# Designing a minibinder against PerC

Our target was the PerC transcriptional activator from Enterobacterales.

Target sequence: MTAEKAEALELAGLWRRAARCWLDVMDSSTDDAERERLALRRQHCIAMANGITPDQRRYQNKQRYREQQSGAGY

Starting binder sequence: SPRWVRRLLRLVRLFPEIAAEGERLLARYSPRVSRNPRLAGALDRRVRAVARELRETGDLEAVARKVARLMILYLQPYYQDEILGAEAADDAQ

Predicted structure:
């Protein structure tokens, strides 16, 4: 497995497959700093597969709170 | 069982807060790591370094953090992959 394959899967929006492919890339890495970077990239793929980003979740929470406070349809 | 497994298991057992998880991860996923000699060798070197730090410094808190980090970097990803494999059988979200 190559990082290029994992990146191609990300670009195709196949986030779960990309995350699984990043693990295969990690299997080829023996450097802890590199493994940590790969783990974070894989974690991003997992989050995208679930359909929620941290920024998107914070925005959605703010919008919900604002709507409750105003009571207006706008 | 391989030496790196026995060494890491001994370290994990020193810390009750992580012992049960560490034992489960090692039991289930150490064969996958062992099938990759470069990865197993790297992990063995790191486990030996942590054991040496414990002997030389006695700093249990630092050792606990390093043991936890090894579990996160070398074992937990396989547990996460098992979950991802099960979820990949699902339809659209």
């Amino acid at each position: 497995m190559t990082a290029e394959k994992a990146e191609a899967l990300e670009l195709a929006g196949l986030w779960r497959r990309a995350a699984r492919c990043w693990l295969d890339v990690m299997d080829s890495s023996t450097d802890d700093a590199e493994r940590e970077r790969l783990a974070l990239r894989r974690q991003h793929c997992i989050a995208m597969a679930n359909g929620i980003t941290p920024d998107q979740r914070r925005y959605q929470n703010k919008q919900r709170y604002r709507e409750q406070q105003s009571g207006a349809g706008y | 069982s391989p030496r790196w497994v026995r060494r890491l298991l001994r370290l994990v057992r020193l810390f009750p807060e992580i012992a049960a998880e560490g034992e489960r991860l090692l039991a289930r996923y150490s064969p996958r790591v062992s099938r990759n000699p470069r990865l197993a060798g790297a992990l063995d070197r790191r486990v030996r370094a942590v054991a040496r730090e414990l002997r030389e410094t006695g700093d249990l808190e630092a050792v606990a953090r390093k043991v936890a980090r090894l579990m996160i970097l070398y074992l937990q990803p396989y547990y996460q992959d098992e979950i991802l494999g099960a979820e990949a059988a699902d339809d659209a979200q």

Every structure and outcome here was computed, and none was measured in an experiment.

## Candidate 1

The binder bearing E61→A/D81→E was predicted to perform like its parent, the starting design. Both positions lay on helix 4, and 61 had no steady target contact in either form. At 81, aspartate had formed a salt bridge with target R20 and rested against L23. The longer glutamate leaned on both and bridged to target R42 instead. Meanwhile, binder L73 gained packing against target R35, and binder L84 lost it against target R20 and I46. Gains and losses may have cancelled, and the parent stayed.

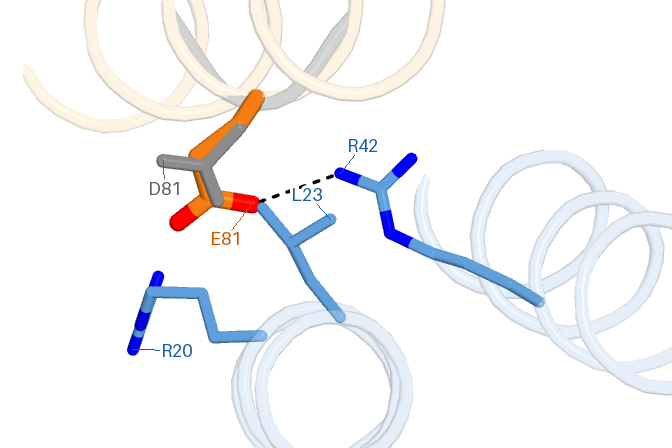
D81→E with target R20, L23 and R42 in blue, the old side chain in gray and the new in orange, and the old binder overlaid on the new pose. Here and below, any dashes link polar atoms that lie close in one sampled model; the text counts only contacts that most of the models share.

## Candidate 2

The bottom line on L73→I was improved predicted binding. This helix 4 leucine had lain against target D32 and E36, with a backbone hydrogen bond to target R35. Isoleucine kept all that and added packing against R35, while binder P77 settled onto target M26. Branching closer to the backbone probably fitted the carbon portions of those charged side chains better. This became the parent.

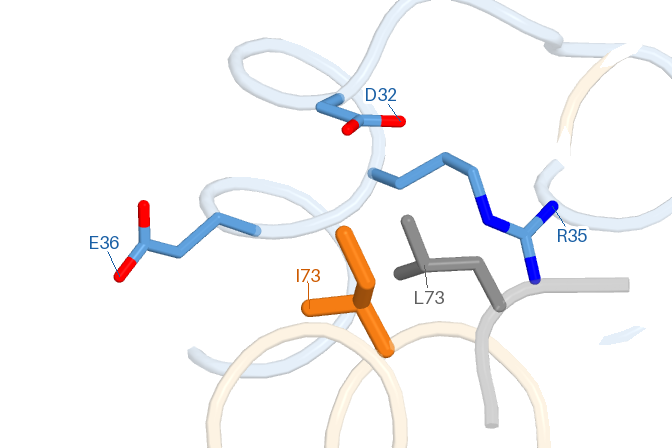
L73→I beside target D32, R35 and E36.

## Candidate 3

Checked in silico, E21→R/S34→Q looked like an upgrade. Neither helix 2 position touched the target steadily, before or after, so the contacts did not explain the gain. Overall charge or helix stability might have mattered, but we could not separate the substitutions. Both were carried forward.

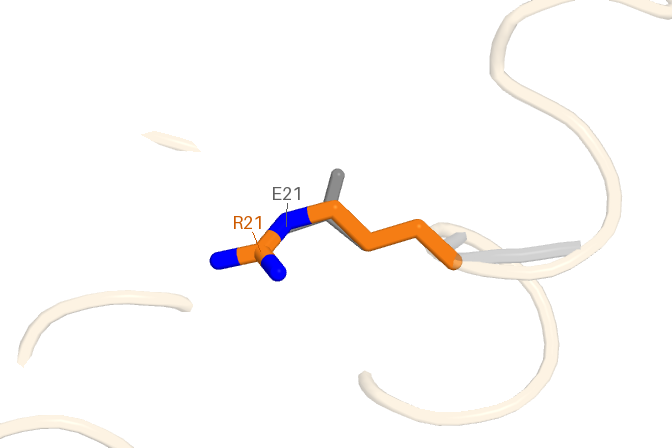
E21→R, with the old binder overlaid on the new pose and no target residue near enough to draw.

## Candidate 4

Against the parent, the I72→R variant won on predicted affinity. Isoleucine at this helix 4 position had found no steady partner. Arginine formed a salt bridge with target E36 and lay against the target's terminal residue, Y74, while binder R69 gained packing against target D32. A long, positive side chain apparently suited this acidic patch, and the variant became the parent.

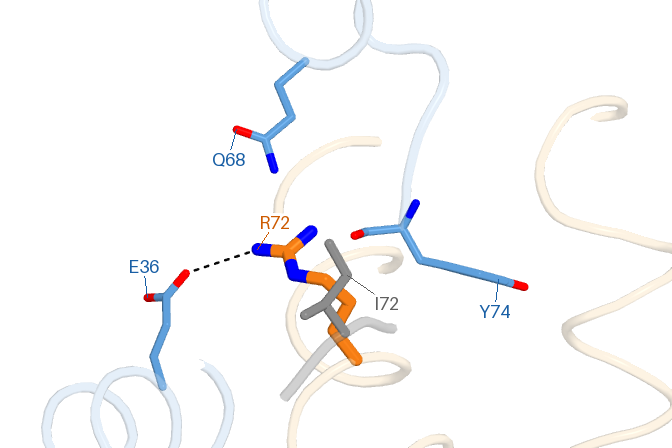
I72→R with target E36, Q68 and Y74.

## Candidate 5

The binder bearing I18→L/I73→N was predicted to underperform the parent by a wide margin. Binder I18, in a loop, had held target Y74 through packing and a backbone hydrogen bond, whereas leucine made no lasting contact. At 73, asparagine kept the backbone bond to target R35 and hydrogen-bonded to target E36, but gave up isoleucine's packing. Binder R69 and Y74 also lost contacts with target D32.

A polar bond may have been poor compensation for nonpolar packing, though either substitution could have been responsible. Neither was kept.

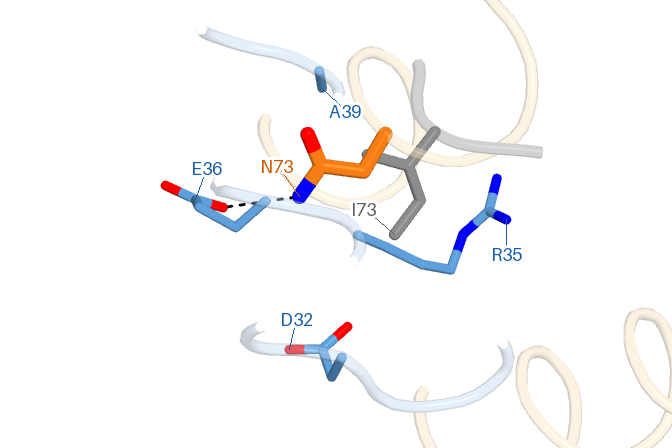
I73→N among target D32, R35, E36 and A39.

## Candidate 6

The bottom line on G22→L/A42→N/R72→Y/D81→Y was far poorer predicted binding. In the parent, G22 on helix 2 had grazed target Y74, and A42 on helix 3 had rested on target T30. Binder R72 had bridged to target E36, and binder D81 to target R20 and R42.

So small residues grew and charged ones became aromatic, all at once. No reliable bound arrangement emerged to tell us which mattered, and the parent stood.

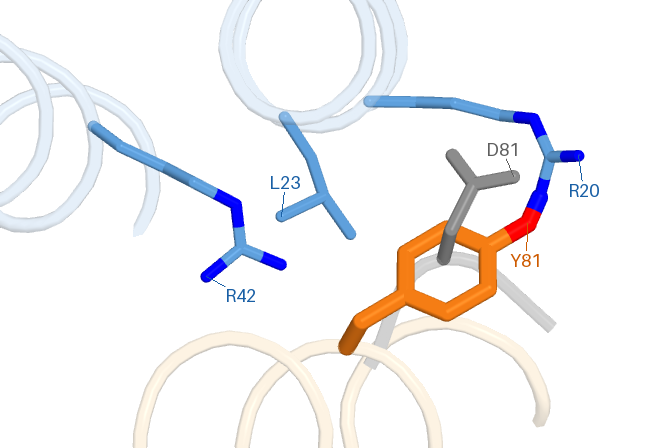
D81→Y with target R20, L23 and R42.

## Candidate 7

In silico, I18→Q/L25→E/R46→Q/L84→I looked like a major downgrade. Binder Q18 lay against target G73 instead of Y74, which E25 on binder helix 2 now touched. Binder I84 kept leucine's packing against target R16, R20 and I46.

Now consider binder R46, on helix 3. It had made a salt bridge with target D32 and a hydrogen bond to the backbone of target T30. Glutamine kept only the packing against D32. That loss was a plausible cause, even though binder R69 gained a bridge to D32, but the group could not isolate it. All were discarded.

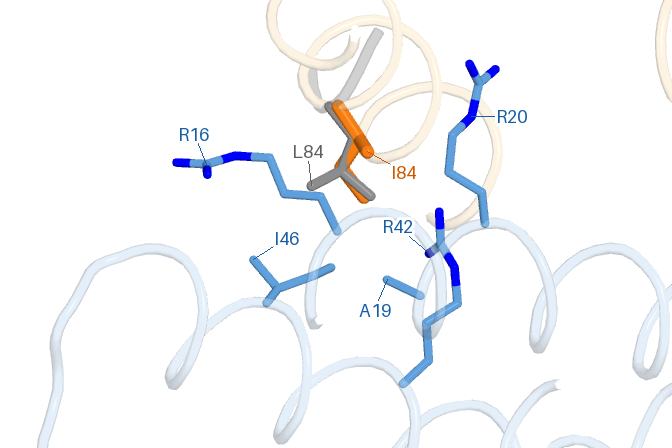
L84→I with target R16, A19, R20, R42 and I46.

## Candidate 8

Against the parent, the Q80→E variant tied on predicted affinity. On helix 4, glutamine had hydrogen-bonded to target R42 and touched target I46. Glutamate made a salt bridge with R42 but let go of I46, apparently an even trade. The parent kept Q80.

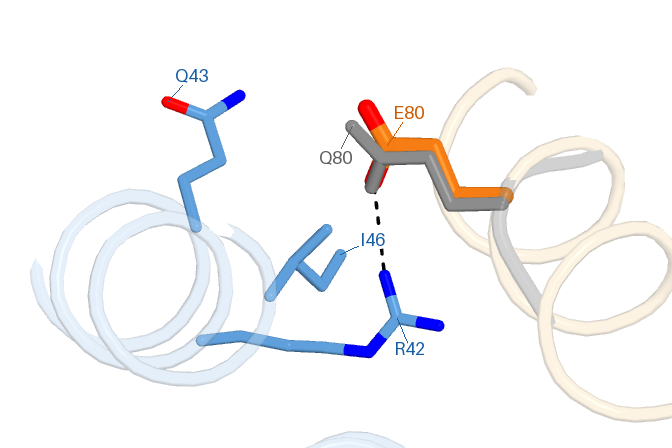
Q80→E beside target R42, Q43 and I46.

## Candidate 9

The binder bearing R46→I was predicted to fall far short of the parent. Here the position changed alone, and the binder could no longer be placed with confidence. Isoleucine offered neither a charge for target D32 nor a side-chain donor for the backbone of target T30, which suggested that arginine had anchored helix 3. R46 stayed.

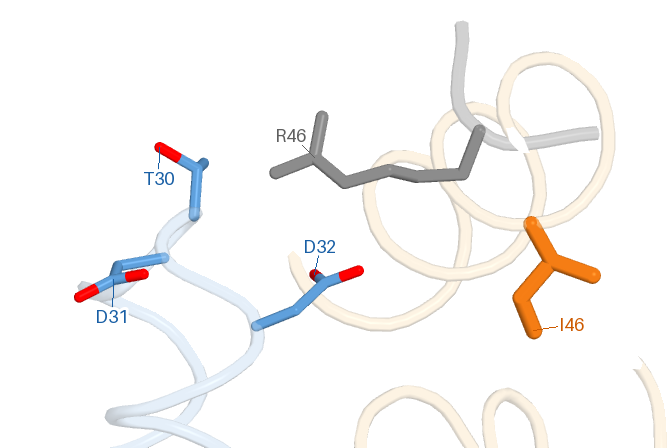
R46→I, overlaid on the earlier design's pose, with target T30, D31 and D32.

## Candidate 10

For R46→Y, the bottom line was poorer predicted binding. Tyrosine still lay against target D32, but without the salt bridge or the bond to target T30. Binder R69 shifted its packing from target D32 to E36, and binder Y74 lost its packing against D32. The ring seemed to replace some of arginine's bulk but not its polar grip, and it was not retained.

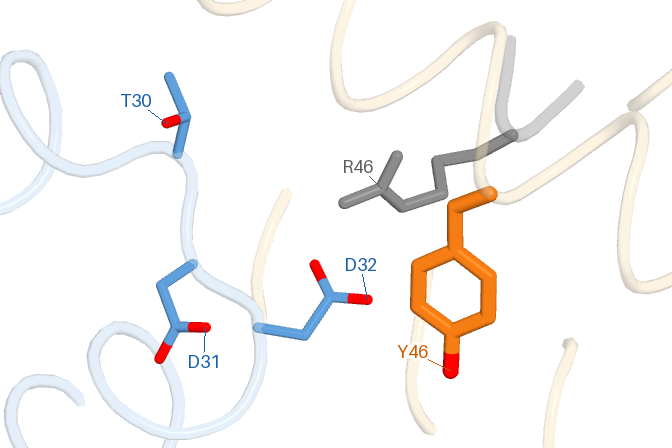
R46→Y with target T30, D31 and D32.

## Candidate 11

Checked computationally, R46→N/P77→F looked like a steep downgrade. Asparagine hydrogen-bonded to target D32 but lost arginine's contacts. On helix 4, P77 had touched target M26 and made a backbone hydrogen bond to target R42, whereas phenylalanine leaned on target L23.

The binder shifted, its D81 losing target R20 and L23 and its Y74 losing packing against target D32. The shorter residue, the bulkier one or both may have unseated it. The parent remained.

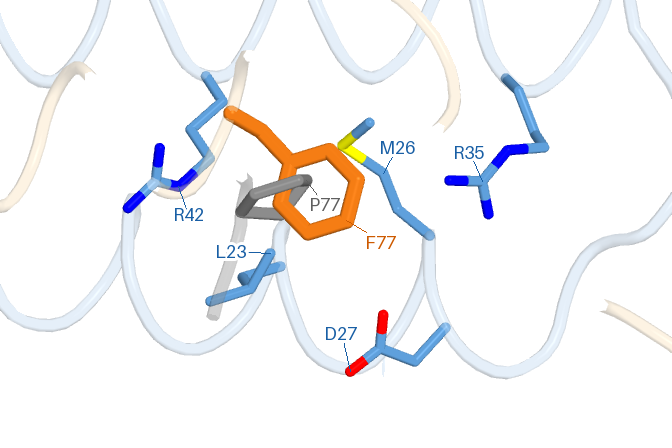
P77→F among target L23, M26, D27, R35 and R42.

## Candidate 12

Against the parent, the L39→A variant lost heavily on predicted affinity. This helix 3 leucine had only brushed target M26, D27, S29, T30 and R35, yet alanine left no dependable binding arrangement. Leucine perhaps filled space at the interface or supported the binder's own fold. Light contact evidently did not make a residue dispensable, and L39 stayed.

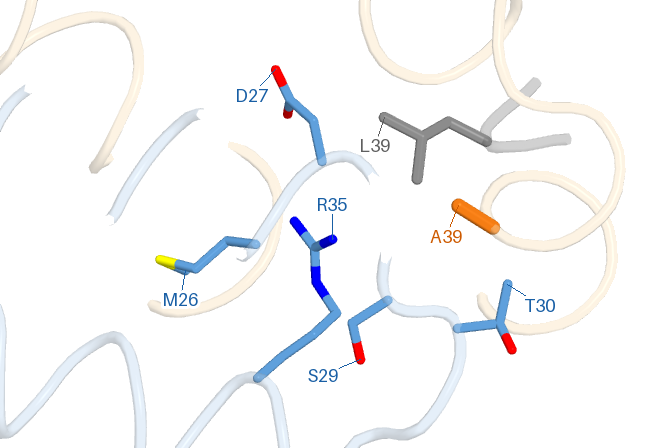
L39→A with target M26, D27, S29, T30 and R35.

## Candidate 13

The binder bearing Q80→E/D81→E/G85→N/E87→S was predicted to outperform the parent. Along helix 4, E80 bridged to target R42 and hydrogen-bonded to target Q43, giving up target I46. Binder E81 kept target L23 and the bridge to R42, but not the bridge to R20. Binder N85, like glycine, only grazed target R20, and binder S87 dropped the salt bridge to target R16.

Recall that Q80→E had tied alone, and D81→E had tied alongside E61→A in an earlier parent. The gain might therefore have come from pairing the glutamates around target R42, or from the other substitutions. The whole set entered the new parent.

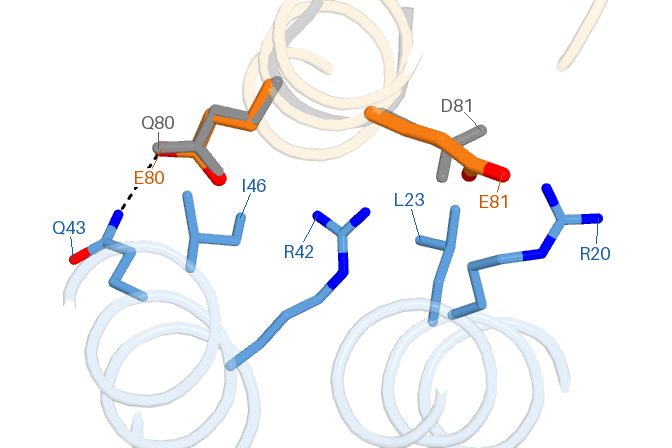
Q80→E/D81→E with target R20, L23, R42, Q43 and I46, the old binder overlaid on the new pose.

## Candidate 14

The bottom line on Y78→E/E80→L/D91→T/A92→D was much weaker predicted binding. All lay on helix 4, where 91 and 92 had no steady target contact either way. Binder Y78 had rested on target L23 and hydrogen-bonded to target D27, but glutamate merely skimmed target R42. Leucine at 80 lost the links to target R42 and Q43.

The binder moved, its R32 meeting target L23 as its E81 left that residue, and its R69 lost packing against target D32. An acid at 78 plausibly suited neither the leucine nor the aspartate opposite, though it was not tested alone. Nothing was carried forward.

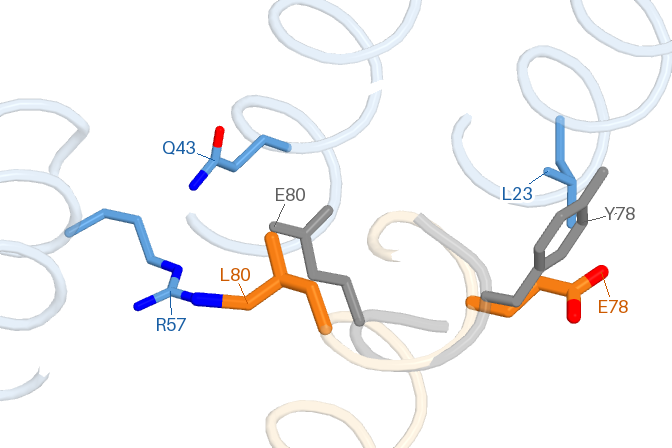
Y78→E/E80→L with target L23, Q43 and R57, the old binder overlaid on the new pose.

## Candidate 15

Modelled in silico, L70→Y/P77→Q looked like a severe downgrade. On helix 4, L70 had scarcely reached target D32, while P77 had engaged target M26 and R42. The variant had no trustworthy placement, so crowding by tyrosine and loss of proline's compact shape both remained possible explanations. The parent was unchanged.

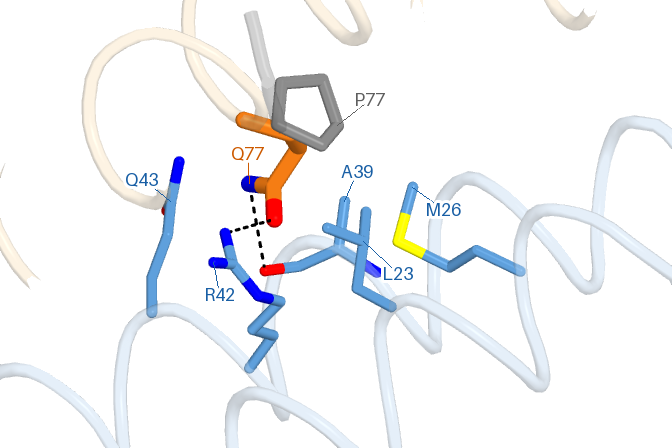
P77→Q with target L23, M26, A39, R42 and Q43.

## Candidate 16

Against the parent, the D91→Q variant tied on computed affinity. Near the end of helix 4, aspartate had lacked a steady partner, and glutamine gained a hydrogen bond to target R16. Such a peripheral bond may have offered little over bonding to water. D91 stayed.

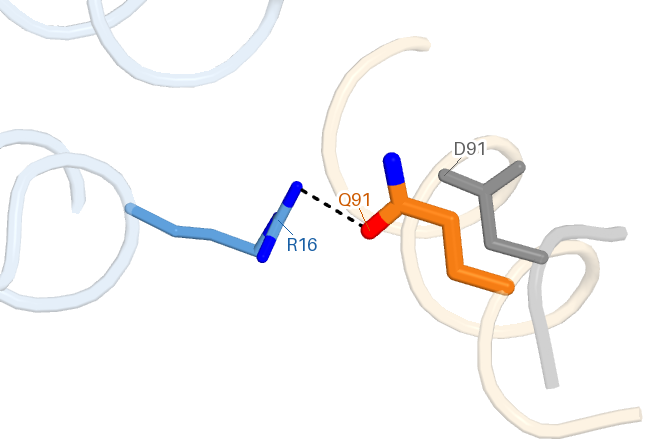
D91→Q with target R16, the old binder overlaid on the new pose.

## Candidate 17

The binder bearing L39→I/L84→E/N85→G/S87→W was predicted to underperform the parent badly. Binder I39 pressed against target D27. Position 84 traded packing against target R16 for a salt bridge with target R42, while binder E81 lost its own bridge there. Binder G85 made no steady contact, binder W87 only brushed target R16, and the pose shifted.

The added acid may have competed for R42, and glycine may have loosened the helix, but neither effect was isolated. None of the substitutions was kept.

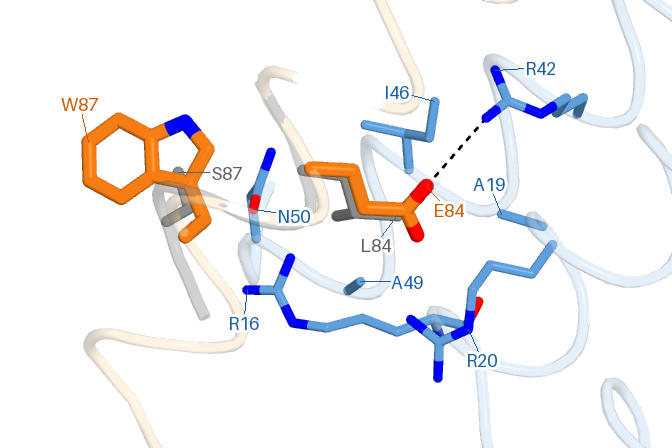
L84→E/S87→W with target R16, A19, R20, R42, I46, A49 and N50.

## What the predictions favored

The best design was candidate 13, predicted to bind far better than the start, with a confidently modelled interface. It carried E21→R/S34→Q/I72→R/L73→I/Q80→E/D81→E/G85→N/E87→S.

Final sequence: SPRWVRRLLRLVRLFPEIAARGERLLARYSPRVQRNPRLAGALDRRVRAVARELRETGDLEAVARKVARLMRIYLQPYYEEEILNASAADDAQ

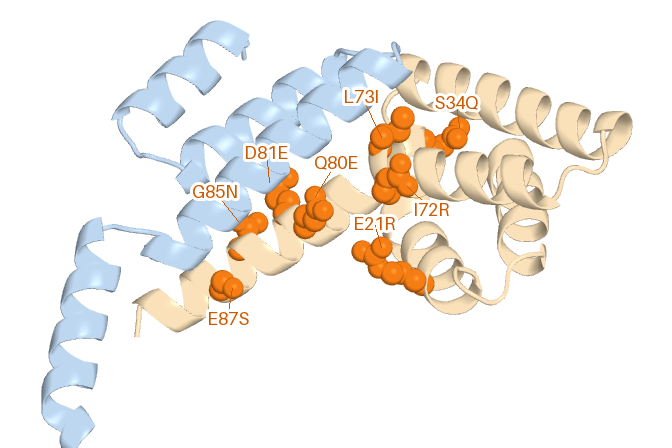
The final complex, with the target in pale blue, the binder in pale orange and side chains differing from the start as orange spheres.

So what did PerC want? Opposite its acidic D32 and E36, the predictions favored binder arginines at 46, 69 and 72, with R46 also holding the backbone of target T30. Beside them, they favored nonpolar, branched I73, which joined binder Y74 against target D32 and R35. Single substitutions supported the choices at 46, 72 and 73, as well as leucine over alanine at 39.

Elsewhere, the evidence came mainly from grouped substitutions. The predictions favored compact P77 and aromatic Y78 over target L23, M26 and D27, glutamates at 80 and 81 facing target R42, and nonpolar L84 against target R16. Binder N36, R38 and A42 lined the target's stretch from D27 to T30, though none was varied alone.

The predictions argued against replacing binder R46 with a neutral residue or shrinking L39. More tentatively, they disfavored a polar residue at 73, larger side chains at 77, and acids at 78 or 84. A new hydrogen bond or salt bridge did not by itself ensure better predicted binding, and the single substitutions that helped added contacts while preserving the packing already there.